Designing a minibinder for a bacterial MBL fold metallo-hydrolase

This site is built mostly from loops, with exposed aromatic and aliphatic side chains lying among charged groups and backbone amides. A binder has to cover the greasy patches while offering partners to the polar groups it takes away from water. The target is a bacterial MBL fold metallo-hydrolase, and the binder is a helical miniprotein of 69 residues. Every structure and outcome here is a computer's prediction, and none comes from a laboratory measurement.

Target sequence: MIFKYFETGPLMVNCYIIGDKKSREAVVIDPGGDVPVILEELDEDKLKCKMIINTHCHFDHTGGNRDLKEKTGAPIYIHPLEKDLLVGMSEMAKYFGVESERSPCADGFLNEGDIVKVGSEIEMEVLHTPGHSPGSISLYVKGKNMVIVGDVLFQYSIGRTDFPGASHRQLINSIKTKLYPLGDNVEVYPGHGPPTTIRQEKRYNPFLQEGVEMD

Starting binder, which serves as the first lead: MEEEVVEKYLEENINIRISYEYFKEREDEEESKEAIESLDSQIERFLKRFYKFVENGGSEEFAFRHFPP

Structure prediction before any mutation:
């Protein structure tokens, strides 16, 4: 498996590339911007982008969607509950002085339990992990001991839940019921900042300690 | 100046503030020292993004409220 990630866009979103060595097919997850860099990374490993996935549709995770789709032809996939966030992403960015191209509409939807195939050898299971946004998803890479979680779980922290449509209780429930069962050794790849593990966050994350009330 | 921006960031980003205070209260522990270093590094990355964003005409209020760690 080819696995790369690097920070993209003005908010330094971790953009993930998952590629199949045999077919050279790849998925790009959360292209925040810097599409020329994304294209260069794809070309370096001779990868063809076959799908764009947004873990959720805040503007910092979607800012590169239009340019990447135009350059690769790859369809954009989101959870259906992210449709309104995707439609409104560029207008919010412009209002606060961020130049962000309007994302195209989603070409398809990913729901809990769906399997994303990357070439012939890579499968990712879609987990619906709401709380930071209504349609936040995590992508469990089967047989690779890793999950890409967007803004659900961070090293020593969790996603913000002080936005309209967010819920702290829902986010904690998503982490405990969807991520914990994946296993203690599973590597967690977030939308921002450094990677962590399920074990580390179960043990040390203040928001996940038993009897600690954050909300 | 930099301290004022950090204080405002922590004021607007309650999760990071909670984690930082939690580990600061336990800073004698090795894992807490590692956690504080990680959180300090994340705050430094925020500062770099904040100044670049505002320099390019971005809204400070937006950066404080919506920039992730």

1. Is E34M an upgrade over the current lead? No, it is predicted to be a sideways move. The binder's Glu34, in helix 3, only grazes the target's Tyr156, and methionine finds no lasting contact. Trading a charge for a greasy chain probably matters little this far toward the edge of the interface. The lead is unchanged.

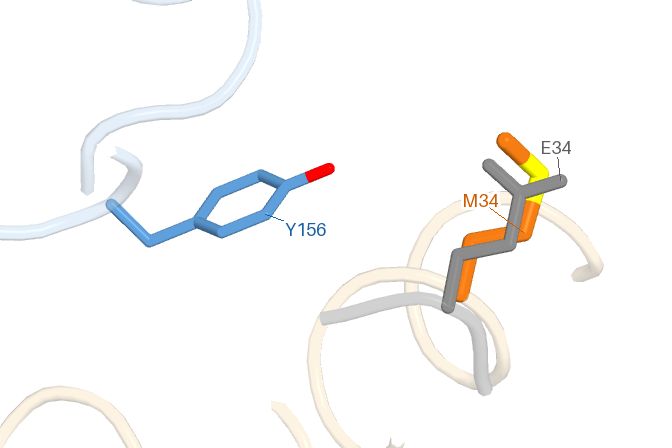
E34M near the target's Tyr156, with the old side chain in gray, the new one in orange and target residues in blue. Dashes in these pictures mark polar contacts in a single prediction; the text goes by what most predictions agree on, which may be fewer bonds.

2. Is the mutant with Q42R and H66F better, worse or the same at binding? Far better, by prediction. In helix 3, Gln42 only brushes the target's Gln155 and Pro194, whereas the longer Arg42 hydrogen-bonds to Gln155, backbone included, and lies against Pro194. In helix 4, His66 touches the target's Phe163, and the less polar Phe66 adds Leu11 and Phe96. Both changes look well matched to their surroundings, but neither can be credited alone. This mutant becomes the current lead.

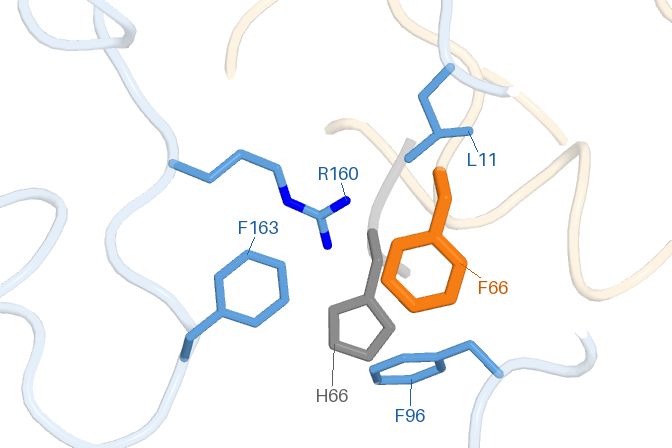
H66F with the target's Leu11, Phe96, Arg160 and Phe163.

3. Does I18T strengthen or weaken the complex? The modelling suggests it does neither. Ile18, in the binder's helix 2, rests on the target's Phe207, and so does threonine, although the binder's Phe66 slips off the target's Leu11. Threonine keeps a branched shape and a methyl group, which may be enough here. The lead keeps isoleucine.

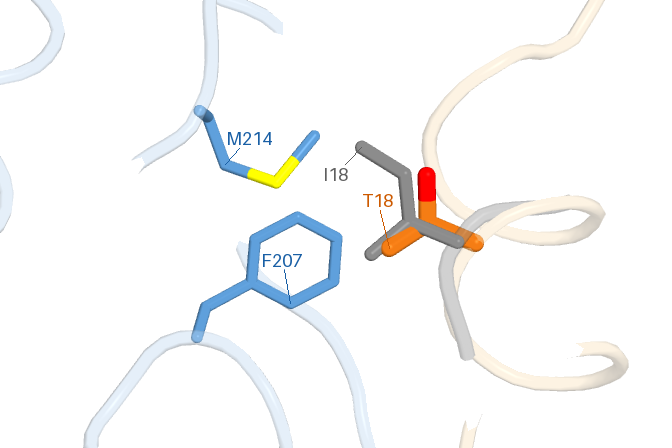
I18T beside the target's Phe207 and Met214.

4. Would the mutant with A35S and R45P outcompete the current lead? No, it is expected to lose by a wide margin. In the lead's helix 3, Ala35 sits against the target's Tyr156 and Arg45 forms a salt bridge with its Glu7. The mutant cannot be placed reliably on the target. Proline removes the charge and may disrupt the helix, while serine brings a hydroxyl to a nonpolar contact, so either could be responsible. Neither is kept.

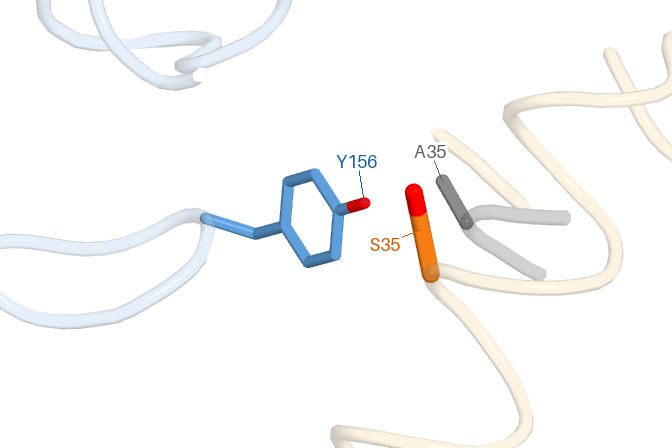
A35S next to the target's Tyr156.

5. Does the R49K mutant bind more tightly than the current lead? No, it is predicted to bind less tightly. Arg49, in the binder's helix 3, lies against the target's Met12. Lysine keeps that contact and even adds a salt bridge to the target's Glu7, so the contacts do not explain the loss. Arginine's broad, flat guanidinium group may suit this surface better, and it stays.

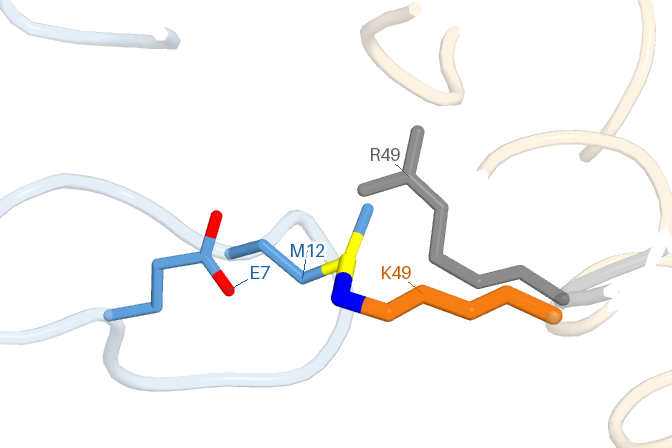
R49K with the target's Glu7 and Met12.

6. Does F66L make for a weaker binder or a stronger one? Weaker, according to the prediction. The binder's Phe66 touches the target's Leu11, Phe96 and Phe163. Leucine keeps Leu11 and picks up Val98 but leaves the aromatic partners, and the binder's Arg65 loses its backbone hydrogen bond to the target's Arg160. A flat ring seems to span this patch better than a short branched chain, so the lead retains Phe66.

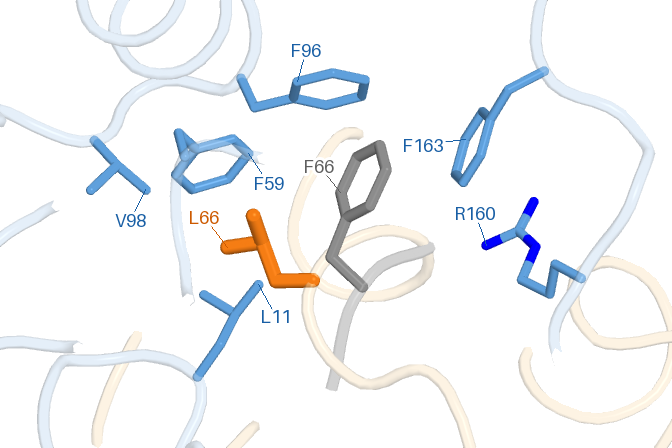
F66L among the target's Leu11, Phe59, Phe96, Val98, Arg160 and Phe163.

7. Are A35L and F62M together an upgrade? No, they are a large predicted downgrade. In the lead, Ala35 meets the target's Tyr156, and Phe62 of helix 4 nestles among the target's Leu11, Phe59, Phe96 and Val98. No trustworthy binding arrangement emerges for the mutant. Leucine may crowd Tyr156, or flexible methionine may fill the hydrophobic cluster poorly, but the effects cannot be separated. Both mutations are dropped.

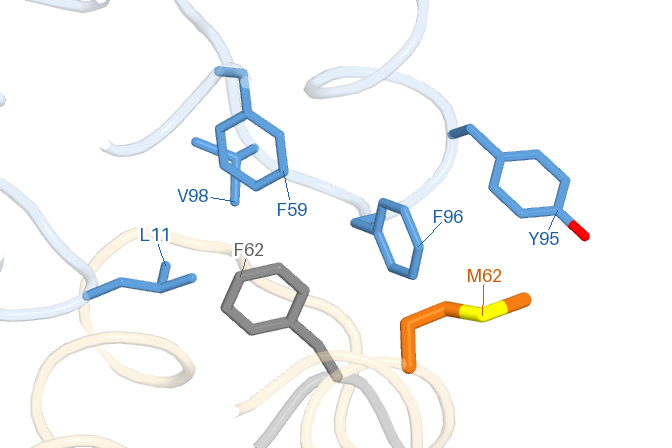
F62M with the target's Leu11, Phe59, Tyr95, Phe96 and Val98.

8. Is the L10K mutant better, worse or the same at binding? It is computed to be better. Neither leucine nor lysine at this helix 1 position holds a contact with the target. Nearby, the binder's Asn13 gains a hydrogen bond to the target's Arg160, Asn15 settles against that same arginine and Ile14 reaches the target's Met214, while a few other contacts fade. Any benefit is presumably indirect, perhaps because lysine is more at home in water. L10K joins the current lead.

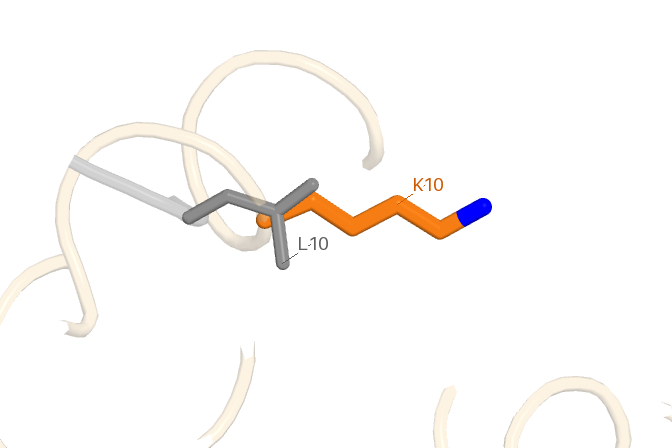
L10K, with no target residue close enough to be drawn.

9. Does P69I strengthen or weaken the complex? It strengthens it in the prediction. The binder's last residue, Pro69, skims the target's Gly193, and isoleucine only skims Gly193 and Pro194, which hardly explains the gain. Amid other shifts, the binder's Glu31 now hydrogen-bonds to the target's Tyr156, Arg42 regains a hydrogen bond to Gln155, and Arg49 pairs with Glu7. Freeing the tail from proline's ring may let the binder settle differently. P69I is carried forward.

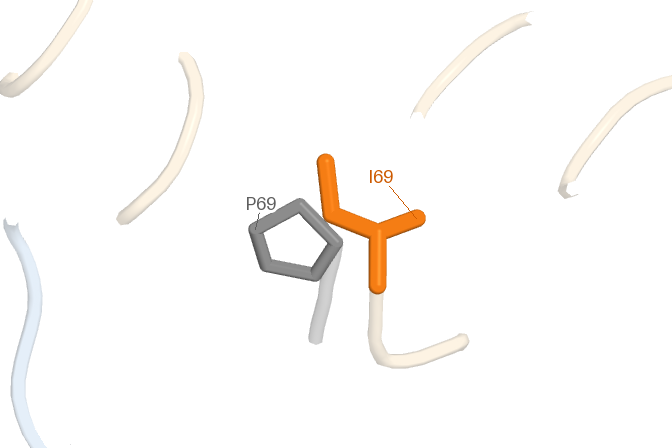
P69I, with no target residue near enough to be shown.

10. Would the F62W mutant outcompete the current lead? No, it is predicted to lose badly. The binder's Phe62 fits against the target's Leu11, Phe59 and Phe96. Tryptophan keeps Phe96 but leaves the others for Tyr95 and Gly97, and the binder's Asn13, Arg42 and Arg49 lose polar links to the target. The larger ring probably cannot sit in the same hollow and disturbs the wider fit. Phe62 stays.

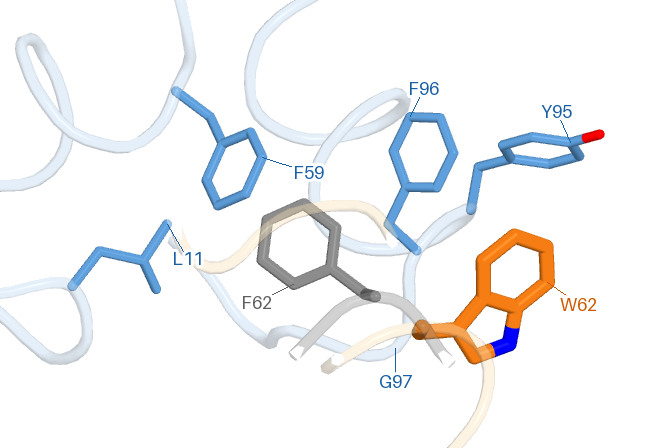
F62W with the target's Leu11, Phe59, Tyr95, Phe96 and Gly97.

11. Does the mutant with I18L and P68W bind more tightly than the current lead? No, its predicted binding is much looser. The binder's Ile18 now touches the target's Phe207 and Met214, and leucine keeps only Phe207. In the binder's tail, Pro68 tucks against the target's Leu11 and His192, which tryptophan abandons for Arg160. The earlier tolerance of threonine at 18 makes the bulky tryptophan the likelier cause, though this pairing cannot establish that. Neither is adopted.

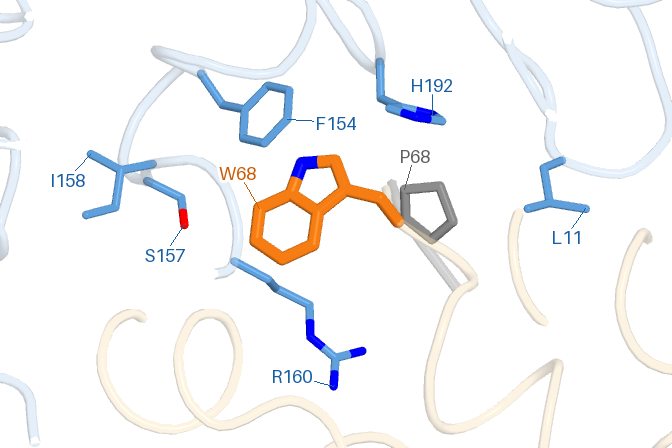
P68W with the target's Leu11, Phe154, Ser157, Ile158, Arg160 and His192.

12. Does R49M make for a weaker binder or a stronger one? A much weaker one is predicted. The binder's Arg49 now combines a salt bridge to the target's Glu7 with contact on Met12. Methionine touches Met12 and Leu11 but cannot pair with the acid. Since lysine also falls short despite its charge, the position seems to favor arginine's particular combination of charge, reach and shape. The lead keeps it.

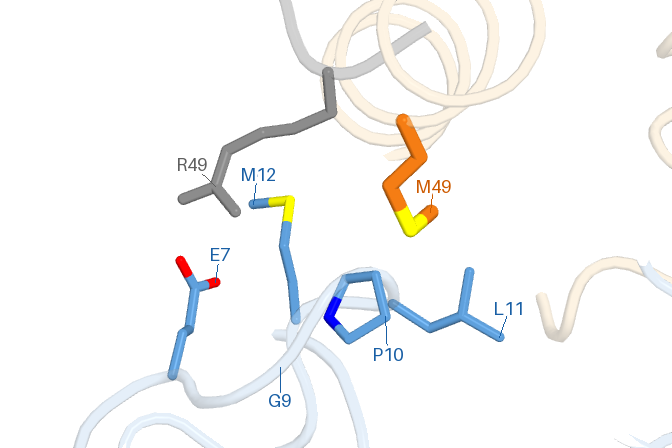
R49M with the target's Glu7, Gly9, Pro10, Leu11 and Met12.

13. Are N13P and S19V together an upgrade? No, the modelling shows a steep downgrade. Asn13, in the loop before the binder's helix 2, hydrogen-bonds to the target's Arg160, while proline makes no lasting contact. Ser19, within that helix, hydrogen-bonds to the backbone of the target's Tyr156, and valine instead presses on Tyr156, Pro206 and Phe207. The added nonpolar contact apparently does not repay the lost polar bonds, though each mutation's share is unknown. The lead is unchanged.

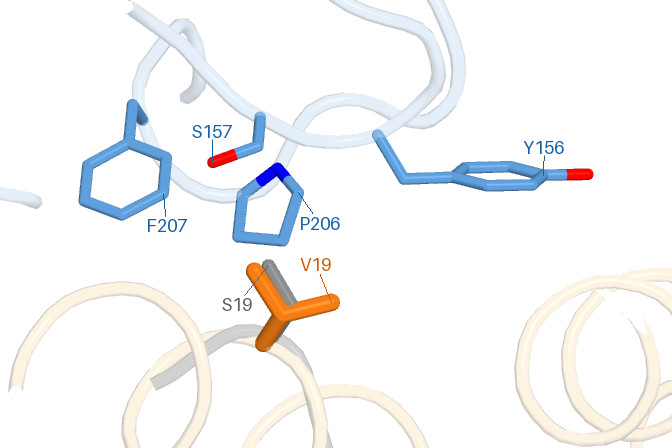
S19V with the target's Tyr156, Ser157, Pro206 and Phe207.

14. Is the mutant with N15W and R42L better, worse or the same at binding? Far worse, as computed. Asn15, in the binder's helix 2, hydrogen-bonds to the backbone of the target's Ile158. Tryptophan gives this up and spreads over the target's Arg160, Thr161, Asp162, Phe207 and Met214. Leucine at 42 loses arginine's hydrogen bonds to the target's Gln155 and touches only Gly193. Either mutation could leave polar groups covered without partners, and neither is kept.

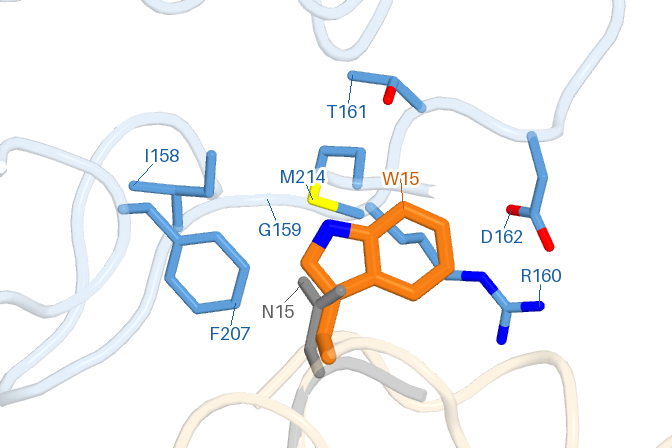
N15W with the target's Ile158, Gly159, Arg160, Thr161, Asp162, Phe207 and Met214.

15. Does F67Q strengthen or weaken the complex? It is predicted to weaken it greatly. Phe67, in the binder's tail, covers the target's Leu11 and Met12. With glutamine, those contacts give way to a backbone hydrogen bond with the target's Arg160, and the binder's Asn13, Arg42 and Arg49 lose polar links. A polar amide is probably a poor cover for these greasy side chains. Phe67 remains.

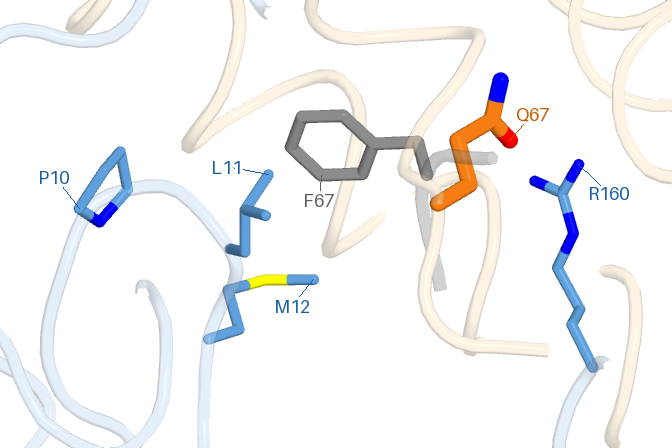
F67Q with the target's Pro10, Leu11, Met12 and Arg160.

16. Would the F66M mutant outcompete the current lead? No, it would be expected to lose. In this lead, Phe66 lies against the target's Arg160 and Phe163. Methionine holds only Phe163, and the binder's Phe67 lets go of the target's Met12. As with leucine, hydrophobicity alone seems insufficient without the phenyl ring's broad face. The mutation is not kept.

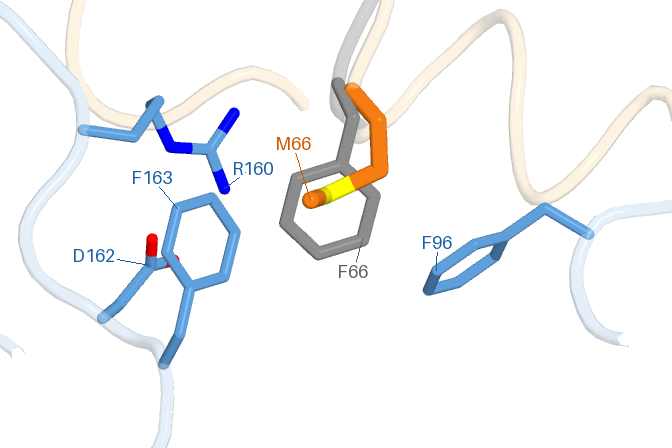
F66M with the target's Phe96, Arg160, Asp162 and Phe163.

The best design overall carries L10K, Q42R, H66F and P69I. It is predicted to bind far better than the starting design, with a confidently modelled interface.

Final binder: MEEEVVEKYKEENINIRISYEYFKEREDEEESKEAIESLDSRIERFLKRFYKFVENGGSEEFAFRFFPI

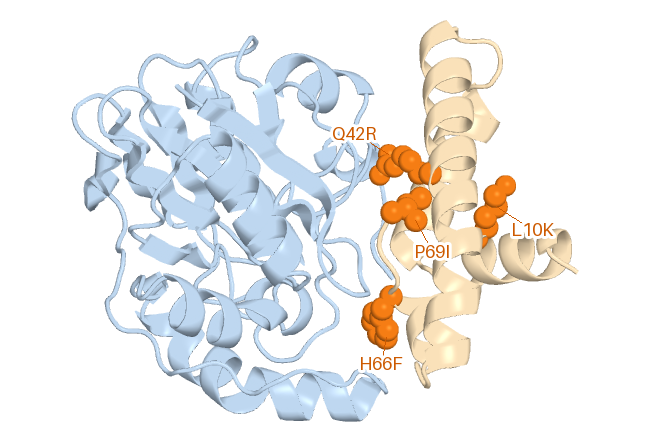
The whole final complex, with the target in pale blue, the binder in pale orange and the side chains that differ from the start as orange spheres.

So what does this target want from a binder? The predictions favor phenylalanine at binder positions 62, 66 and 67, covering the target's Leu11, Met12, Phe59, Phe96 and Phe163, and arginine at 49, beside the target's Glu7 and Met12. Each of these is supported by single mutations. Lysine at 10 and isoleucine at 69 are also favored, apparently for indirect reasons.

Evidence from paired mutations is less certain. It favors arginine at binder positions 42 and 45, facing the target's Gln155 and Glu7, and small hydrogen-bonding side chains at 13, 15 and 19 for the target's Arg160 and the backbone of Ile158 and Tyr156. Compact residues appear to suit binder positions 35 and 68, while 34 accepts methionine and 18 accepts threonine.

The predictions argue against enlarging Phe62 to tryptophan, replacing Phe66 with a flexible or branched chain, making position 67 polar or substituting Arg49. More tentatively, they discourage proline inside helix 3 and trading hydrogen bonds for greasy bulk, since a side chain that touches more of this target does not necessarily fit it better.